Client: The target is acidic phospholipase A2 5 from Naja sagittifera: NTYQFRNMIQCTVPSRSWWDFADYGCYCGCGSGTPVDDLDRCCQVHCNCYRQAGEISGCRPKFKTYTYECSGGTLTCKGDNNACAASSCDCDRLAAICFAGAPYNDNNYNIDLKARCN

The starting antibody Fv, with its heavy (HC) and light (LC) chains each numbered sequentially, is: VH: QVQLVQSGAEVKKPGASVKVSCKASGYTSYRYNIEWVRQAPRQGLEWMGEINFSLGLSRLNQKFKDRVTMTRDTSTSTVYMELSSLRSEDTAVYYCARFIRGSESDYWGQGTLVTVSS VL: DIVMTQTPLSLSVTPGQPASISCRSSQSLLLGSPSSRLYWYLHKPGQPPQLLIYEVSNRASGVPDRFSGSGSGTDFTLKISRVEAEDVGVYYCMQGSGDSHTFGGGTKVEIK

Co-folded model of the target and the binder:
């Protein structure tokens, strides 16, 4: 679920608050248009991953509680997750890893979607 | 031009709640955060938390997390901060503000005096 | 929370003389980028706080060039090259890097 995703972000990007990723670019808060940078591309992939996982009957990836572990900066989705939980966990895990490798630009926080996300 | 206009002064008894409003005008986008900052008499400035107007998502200073609720109304461009279980030390001027990352300007409301007395 | 320690608590300054205010954070404000989220505010009686300096050293719009900011990591300084009567008030540093924004304790500047 979303709280688990925030904790994954804090595990892989300990230097920043999860808040920095909540309203970033065109896709961190999911939307449309051309991603503004590599971090926004991470979010675009995450949004698409959630869309695909949501095709599982009764699956709402944003709210699905799964089991995972973060140890020494390594994220692992545990084996006792059902199909919805496993997909949701993997979407969040890959995004948190992607965020760790992407440069952050403060000017891409709170952007005007109408002007920049066509 | 961006302006933030707050509701008027309030007098409350200990144990009551207060809800301060902050109306934004002059914005071309709903992509912004509103900060809440207070100052008790002869004390410094204290950050209480912030709300992302577009998402309705907030994060709070842990000192206040159990007593503060932040909400917004998109139809009126208004943000609310509600502080419950009031004590005499909550007597302060409460400001709403918009801090803009990477920007040469921020915006502040005029302040709202809240007095808590028996 | 990141604790911001300001010194001195107050300054009494002859008009036209310089002033210097120090702000120290309990942990580094570096976010892996060249600039830090460190801000300086002036709070005059009867007015909302006014942004003076953003991201360590950049003057906010309309702020005179007698105000300058510097520093890095944990140690930051606001300098006023020539204090004027309109500069009276309480100065605050503020950090925006942590999970909460935190202000320093304030420095009261007065004319003597």
């Amino acid at each position: 679920n979303t709280y688990q995703f925030r904790n994954m972000i804090q595990c892989t990007v300990p230097s920043r608050s999860w808040w920095d990723f909540a309203d970033y670019g065109c896709y961190c808060g999911c939307g449309s248009g051309t991603p503004v940078d590599d971090l926004d591309r991470c979010c675009q992939v995450h949004c698409n991953c959630y869309r695909q996982a949501g095709e599982i009957s009764g699956c709402r990836p944003k709210f699905k509680t799964y089991t995972y572990e973060c140890s020494g900066g390594t994220l692992t989705c545990k084996g006792d997750n059902n199909a919805c939980a496993a997909s949701s966990c993997d979407c969040d895990r890959l995004a948190a890893i992607c965020f760790a490798g992407a440069p952050y630009n403060d000017n891409n926080y709170n952007i005007d979607l109408k002007a920049r996300c066509n | 031009q961006v302006q933030l206009v707050q509701s008027g002064a309030e007098v409350k008894k200990p144990g009551a709640s207060v809800k301060v409003s902050c109306k934004a005008s002059g914005y071309t986008s709903y992509r912004y955060n509103i900060e809440w900052v207070r100052q008790a008499p002869r004390q410094g400035l204290e950050w209480m938390g912030e709300i992302n107007f577009s998402l309705g998502l907030s994060r709070l200073n842990q000192k206040f997390k159990d007593r503060v609720t932040m909400t917004r109304d998109t139809s009126t461009s208004t943000v609310y901060m509600e502080l419950s279980s009031l004590r005499s030390e909550d007597t302060a001027v409460y400001y709403c503000a918009r801090f803009i990352r990477g920007s040469e300007s921020d915006y502040w409301g005029q302040g709202t005096l809240v007095t808590v007395s028996s | 929370d990141i604790v911001m320690t300001q010194t001195p608590l107050s300054l009494s300054v002859t008009p036209g003389q310089p002033a210097s205010i120090s702000c120290r954070s309990s942990q580094s404000l570096l976010l892996g980028s060249p600039s830090s989220r460190l801000y300086w505010y002036l709070h005059k009686p009867g007015q909302p706080p006014q942004l003076l300096i953003y991201e360590v050293s950049n003057r906010a719009s309309g702020v005179p060039d007698r105000f300058s900011g510097s520093g890095s990591g944990t140690d930051f300084t606001l300098k006023i090259s020539r204090v004027e009567a309109e500069d009276v008030g309480v100065y605050y540093c503020m950090q925006g890097s942590g999970d909460s924004h935190t202000f320093g304790g304030g420095t009261k500047v007065e004319i003597k």

Consultant: Every structure and binding effect discussed here is a computer prediction, not a measurement.

Client: What does HC L55K with LC G32N do?

Consultant: The predicted effect is neutral, so the start remains the baseline. HC 55 moves from target A22 to the acidic D23, and LC N32 adds a hydrogen bond to target R16. However, HC R31 loses its salt bridge to target D23, which may offset the gains.

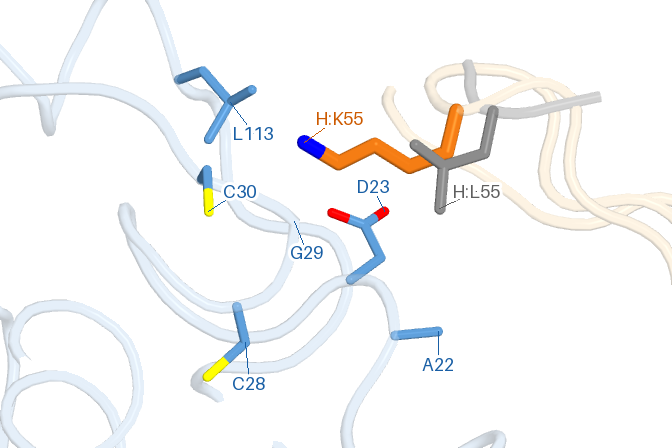
HC L55K is shown near target A22 and D23, with the old side chain gray, the new one orange and target residues blue. In every panel, a dashed line is a polar contact in that particular model; some don't hold up in repeat predictions, and the text doesn't count them.

Client: And LC G32N paired with HC Y30T?

Consultant: That scores level with the baseline and is not kept. HC 30 has no stable contact as either residue. LC N32 and LC S33 both hydrogen-bond to target R16, but the LC L31 backbone stops doing so, suggesting an exchange with little net benefit.

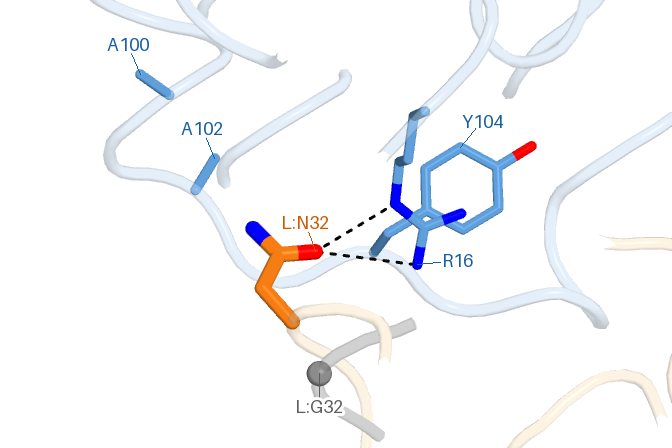
LC G32N is shown with target R16 and Y104.

Client: How about HC S29F/L55K with LC S97T?

Consultant: It is predicted to impair binding. HC 29, in CDR-H1, gives up its contact with target D112, and LC T97 only grazes target S15 and S17. HC K55 again lies against target D23 while HC R31 loses that salt bridge, along with its contact with target N110. No single mutation can be blamed.

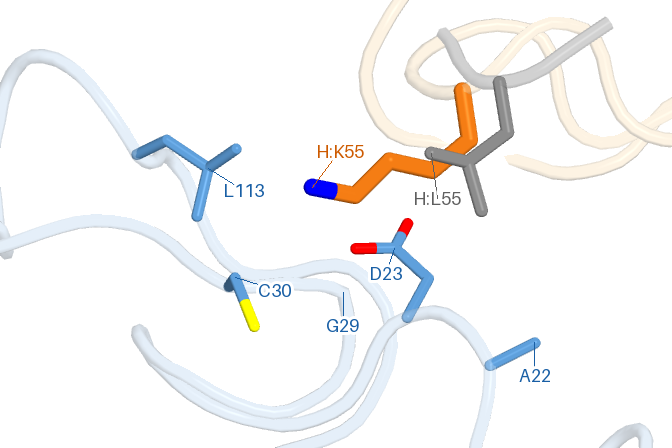
HC L55K is shown beside target A22, D23 and G29.

Client: What happens with HC N52L/L55R and LC G32D?

Consultant: This variant comes out behind in the prediction. HC L52 still rests on target W19 and D23, but leucine cannot supply asparagine's hydrogen bond to the aspartate. HC R55 bonds to the target A22 backbone while bringing its positive charge close to target K62. LC D32 gains a salt bridge to target R16, which LC L31 lets go. The lost bonds and charge repulsion may outweigh the additions.

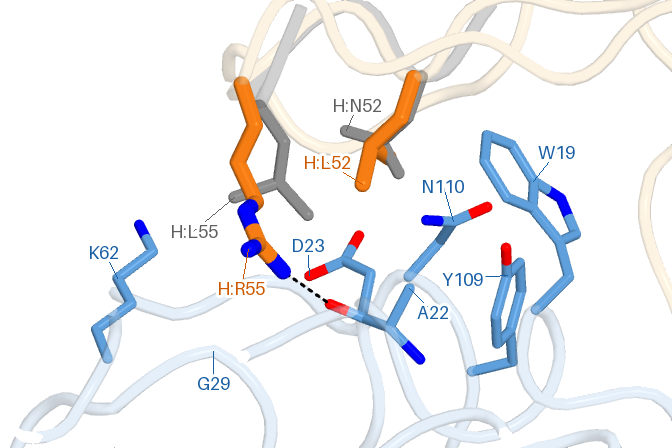
HC N52L/L55R is shown with target W19, A22, D23 and K62.

Client: What about HC S29N with LC S35T/S36T?

Consultant: The calculation shows essentially no change. HC N29 only brushes target D112, LC T35 does the same at target D106, and LC 36 stays uninvolved. HC R31 and HC R101 gain hydrogen bonds to the target backbone, but the latter loses its links to target D20 and Y104.

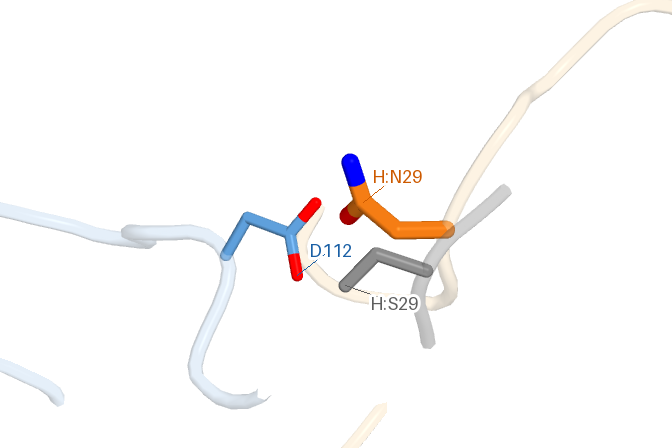
HC S29N is shown next to target D112.

Client: And HC Y30T/L55K with LC G32N/P34G?

Consultant: This is predicted to improve binding and becomes the baseline. HC K55 lies against target D23. LC N32 hydrogen-bonds to target R16 and, through its backbone, to target S15, while LC S33 also reaches that arginine. Neither HC T30 nor LC G34 makes a lasting contact. Replacing rigid proline with glycine may help CDR-L1 settle against the target loop, but the other three mutations are also together for the first time, so credit belongs to the set.

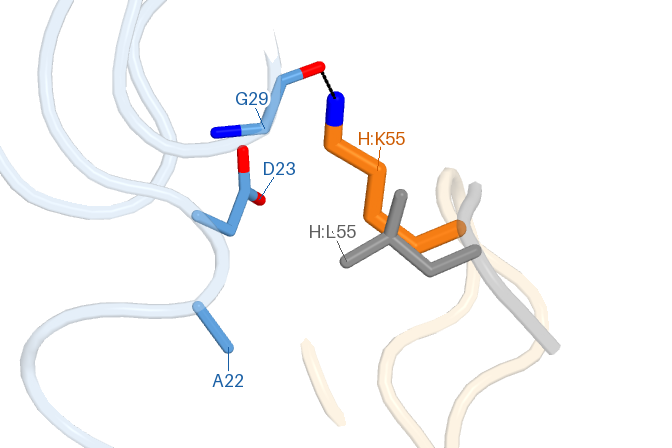
HC L55K is shown with target A22, D23 and G29.

Client: From there, what does HC N52A with LC N32G do?

Consultant: The predicted effect is negative. HC A52 still touches target W19 but loses the packing and hydrogen bond at target D23. LC G32 gives up the bonds to target S15 and R16, and LC S33 releases that arginine too. Either loss of polar contacts could account for the decline.

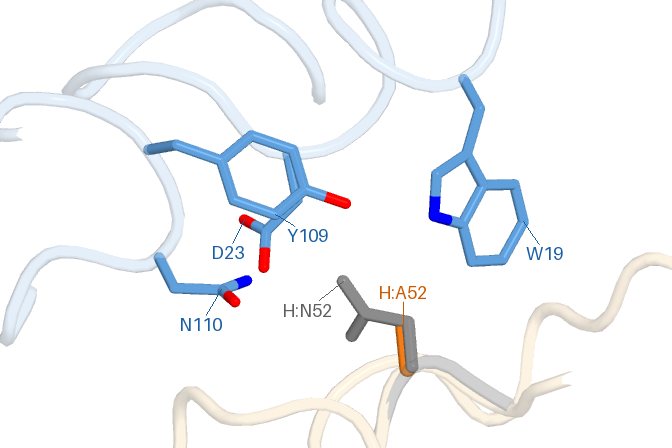
HC N52A is shown with target W19, D23 and Y109.

Client: How does HC L57E with LC L31V fare?

Consultant: It scores about even with the baseline. Both replacements loosen contacts, HC 57 with target W18 and W19, and LC 31 with target R16. LC N32 also loses its hydrogen bonds. New salt bridges, from HC K55 to target D23 and HC R101 to target D106, may compensate.

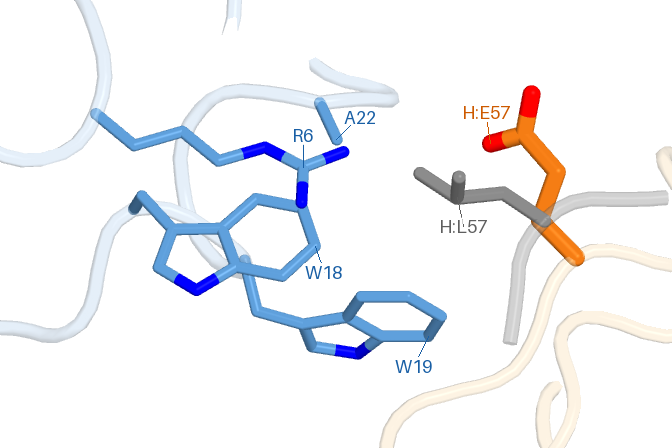
HC L57E is shown beside target W18 and W19.

Client: What about HC E50F/S54N/R59L?

Consultant: It is strongly disfavored by the calculation, which finds no reliable bound arrangement. In the baseline, HC E50 hydrogen-bonds to target W19, HC R59 bonds to target S17, and both lie against the tryptophan, while HC S54 is peripheral. Hydrophobic side chains cannot make those bonds, a plausible cause.

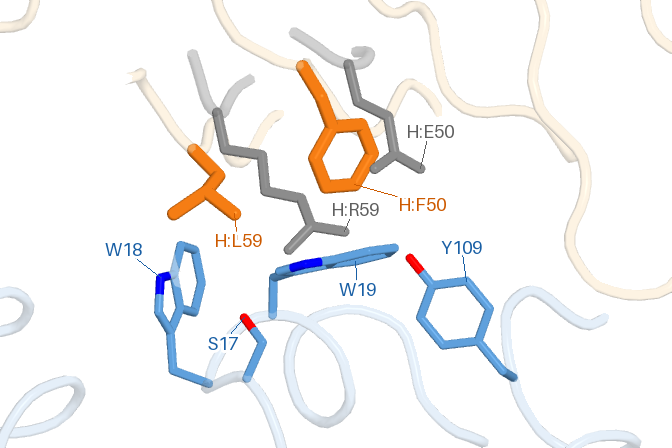
HC E50F/R59L is shown with target S17, W18 and W19.

Client: And HC R31Y/S58M/R59F?

Consultant: That scores far below the baseline, and its contacts are too uncertain to read. Tyrosine removes the charge behind the HC R31 salt bridge to target D23, and phenylalanine cannot reproduce the HC R59 bond to target S17. HC S58 has only glancing contacts, so the arginines seem the likelier losses.

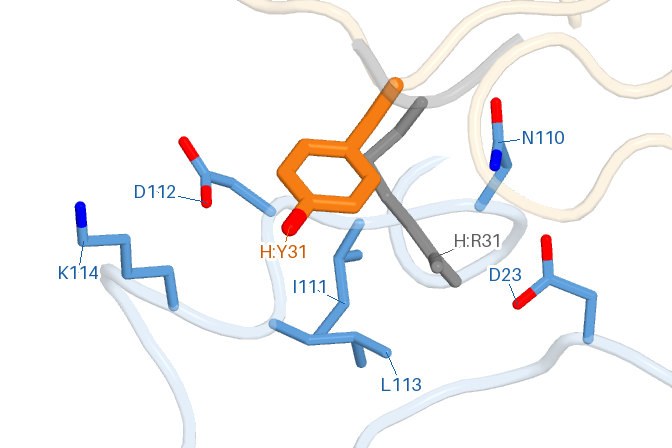
HC R31Y is shown with target D23, N110, I111 and L113.

Client: What comes of HC N33M/R59Y/R101W with LC R37K?

Consultant: Binding is predicted to suffer greatly, with no dependable model of the complex. In the baseline, HC R101 and LC R37 both form salt bridges to target D20, and LC R37 also pairs with target D106. HC N33 bonds to target Y109, and HC R59 to target S17. Disturbing so much of this polar network may be too costly, even though lysine keeps a positive charge.

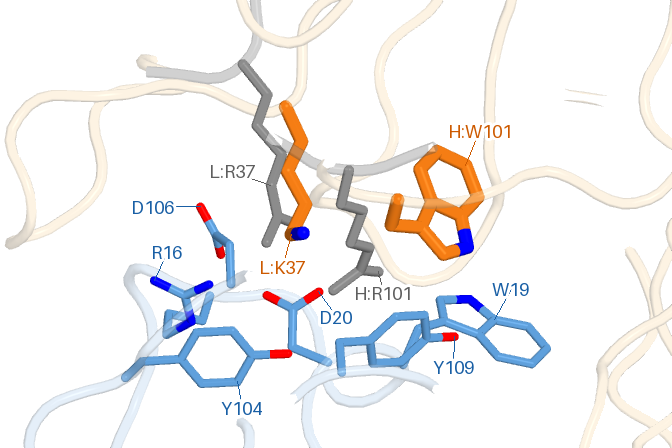
LC R37K and HC R101W are shown with target D20, Y104, D106 and Y109.

Client: How about HC S29N/K55L/L57I with LC H101Y?

Consultant: The prediction is roughly a tie, and the baseline stays. HC N29 gains contacts with target D112 and the target N110 backbone. HC L55 touches target D23 as lysine does, HC I57 keeps target W19 but not W18, and LC 101 stays out of contact. A charge at HC 55 therefore looks dispensable here.

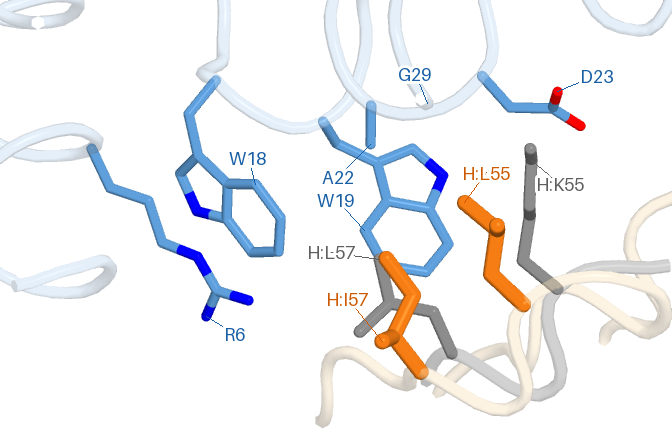
HC K55L/L57I is shown with target W18, W19, A22 and D23.

Client: What does LC L30V/S35K do?

Consultant: It comes out slightly ahead in the prediction and is carried forward. LC 30 only skims target S15 either way. LC 35, previously without a stable partner, forms a salt bridge with target D106, and LC D99 adds packing against target S17. The new charge pair is the likeliest explanation, though it is not tested alone.

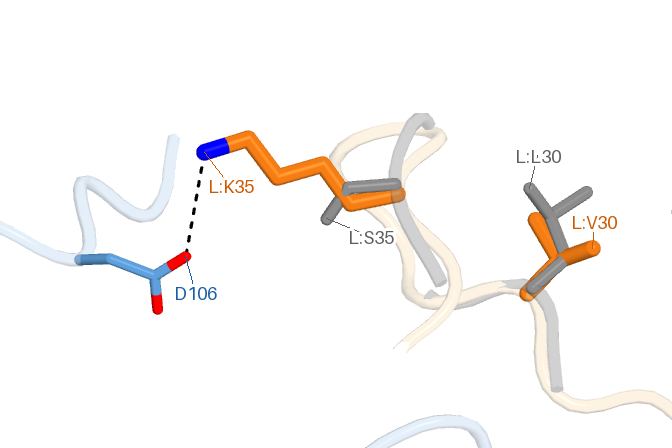
LC L30V/S35K is shown with target D106.

Client: And HC S29F with LC S36T?

Consultant: The calculation has no real preference, so neither is kept. Neither position holds a target contact before or after. Nearby, HC R31 loses its salt bridge to target D23, while it and HC Y32 gain hydrogen bonds to target N110, apparently an even trade.

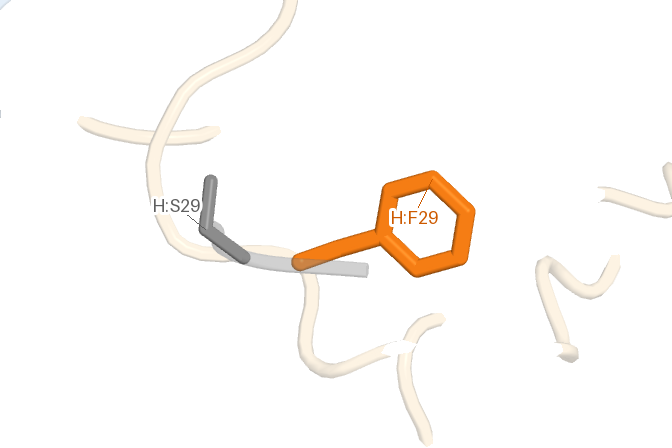
HC S29F is shown with no target residue near enough to draw.

Client: What about HC S29F/F53P with LC S33N?

Consultant: This is slightly favored by the calculation and becomes the baseline. LC N33 keeps serine's hydrogen bond to target R16 and adds one to the target Y104 backbone, perhaps because its longer amide spans both. Neither HC mutation makes a steady contact, although CDR-H1 again trades target D23 for bonds to target N110. Their individual contributions remain unresolved.

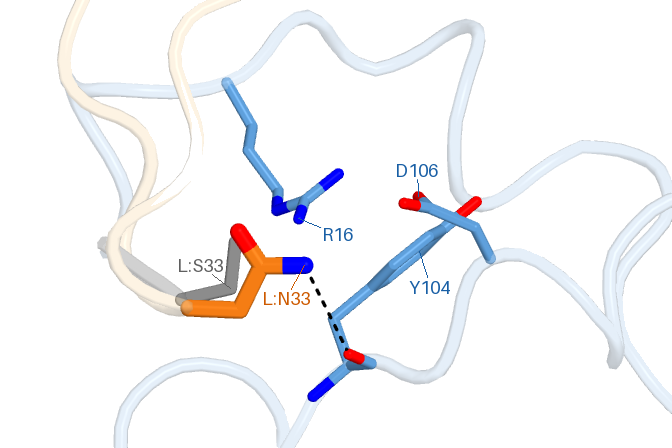
LC S33N is shown with target R16, Y104 and D106.

Client: How does HC I51Y/K55H with LC R37F compare?

Consultant: The predicted effect is strongly negative, and the antibody's placement is uncertain. LC F37 cannot form arginine's salt bridges to target D20 and D106, which may be the main cost. HC 55 also changes against target D23, and a bulky tyrosine at HC 51, where isoleucine hardly meets the target, could disturb CDR-H2.

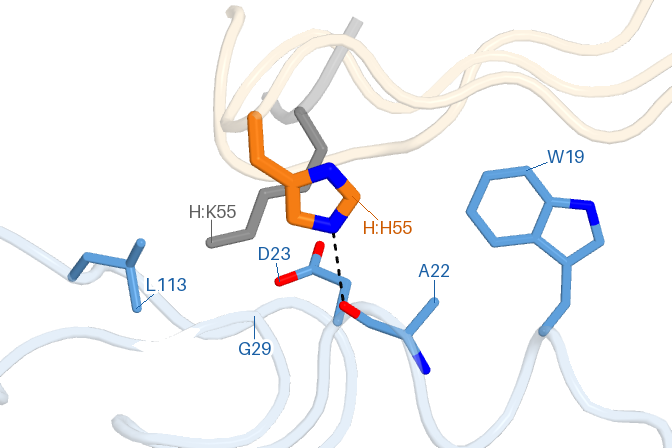
HC K55H is shown with target W19, A22 and D23.

Client: And HC R59A with LC D99Y?

Consultant: It falls far behind in the prediction, without a trustworthy binding mode. In the baseline, HC R59 lies against target W18 and W19, while LC D99 hydrogen-bonds to neighboring target S17. Alanine removes most of that packing surface and tyrosine replaces a compact acceptor with a large ring, so both may loosen the same patch.

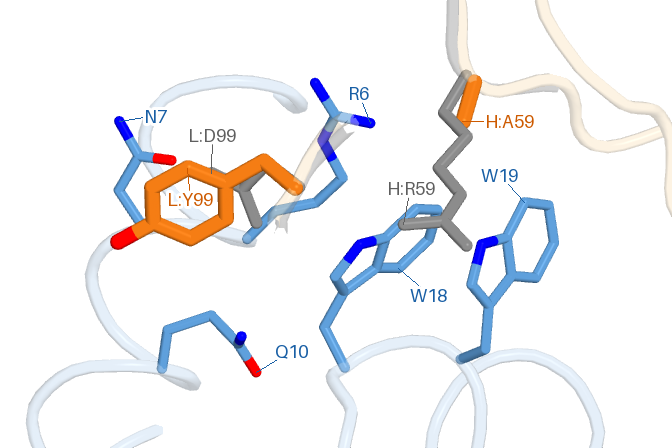
HC R59A and LC D99Y are shown near target Q10, W18 and W19, with the old binder laid onto the new pose.

Client: What happens with HC R31K and LC L31Y/D99H?

Consultant: It scores far below the baseline and yields no credible complex. Beforehand, HC R31 contacts target N110, I111 and D112, LC L31 rests on target R16, and LC D99 bonds to target S17. Lysine preserves charge but not arginine's hydrogen-bonding geometry, though either new ring could equally be responsible.

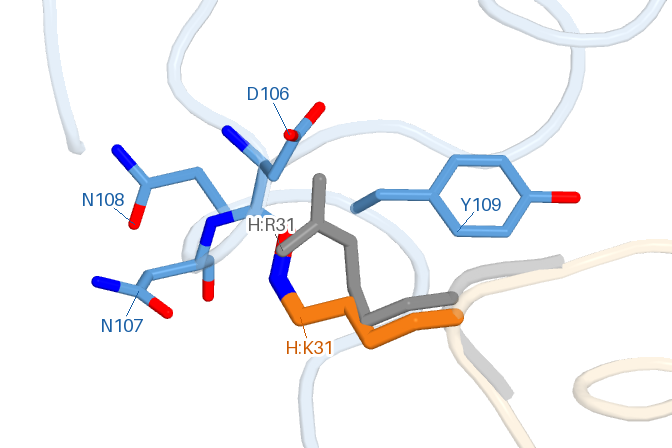
HC R31K is shown near target D106, N107 and Y109, with the old binder superimposed on the new pose.

Client: What about HC K55N with LC N32E?

Consultant: It is predicted to impair binding severely, leaving the new contacts unreliable. The mutations alter HC K55, which touches target D23, and LC N32, which bonds to target S15 and R16. Glutamate might seem suited to a nearby arginine, and the contacts do not explain so large a drop.

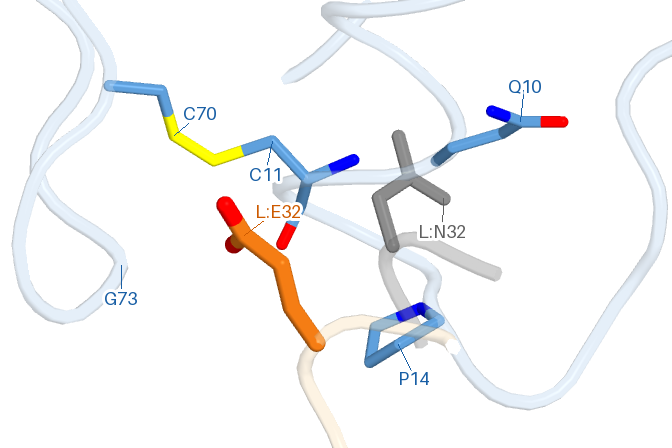
LC N32E is shown near target Q10, C11 and P14, with the old binder overlaid on the new pose.

Client: Which design is best overall?

Consultant: The one carrying HC S29F/Y30T/F53P/L55K and LC L30V/G32N/S33N/P34G/S35K. It scores far above the start, and its interface is predicted with confidence: VH: QVQLVQSGAEVKKPGASVKVSCKASGYTFTRYNIEWVRQAPRQGLEWMGEINPSKGLSRLNQKFKDRVTMTRDTSTSTVYMELSSLRSEDTAVYYCARFIRGSESDYWGQGTLVTVSS VL: DIVMTQTPLSLSVTPGQPASISCRSSQSLVLNNGKSRLYWYLHKPGQPPQLLIYEVSNRASGVPDRFSGSGSGTDFTLKISRVEAEDVGVYYCMQGSGDSHTFGGGTKVEIK

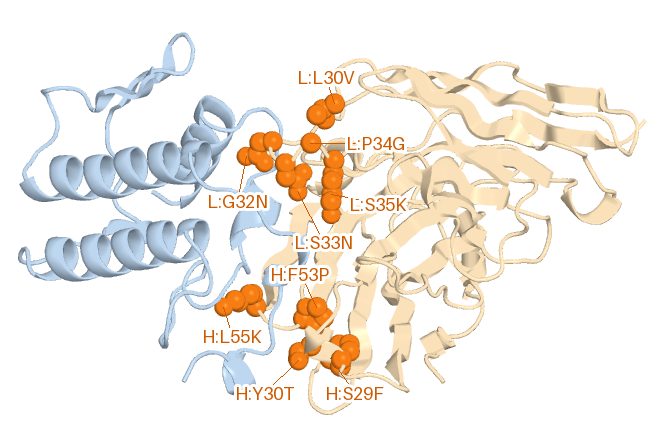
The whole final complex is shown with the target pale blue, the binder pale orange and side chains that differ from the start as orange spheres.

Client: So what does this target want from a binder?

Consultant: The predictions favor polar and basic partners around a packed target W19. HC E50, N52, L57 and R59 surround that tryptophan, with the glutamate hydrogen-bonding to it and the asparagine to target D23. HC 30 to 33, including the arginine at HC 31, supply hydrogen bonds to target Y109 and N110, many through the backbone, and HC R101 also bonds to target N110.

On the LC side, they favor positive charges at LC 37, facing target D20 and D106, and LC 35, facing target D106. Neutral amides at LC 32 and 33 suit target R16, possibly helped by glycine at LC 34, and aspartate at LC 99 suits target S17.

They disfavor variants that replace HC R31, HC R59, LC R37 or LC D99, remove the amide at HC 52, or put an acid at LC 32. HC 57 appears more tolerant. Every variant combines mutations, so each of these preferences is an inference from the pattern.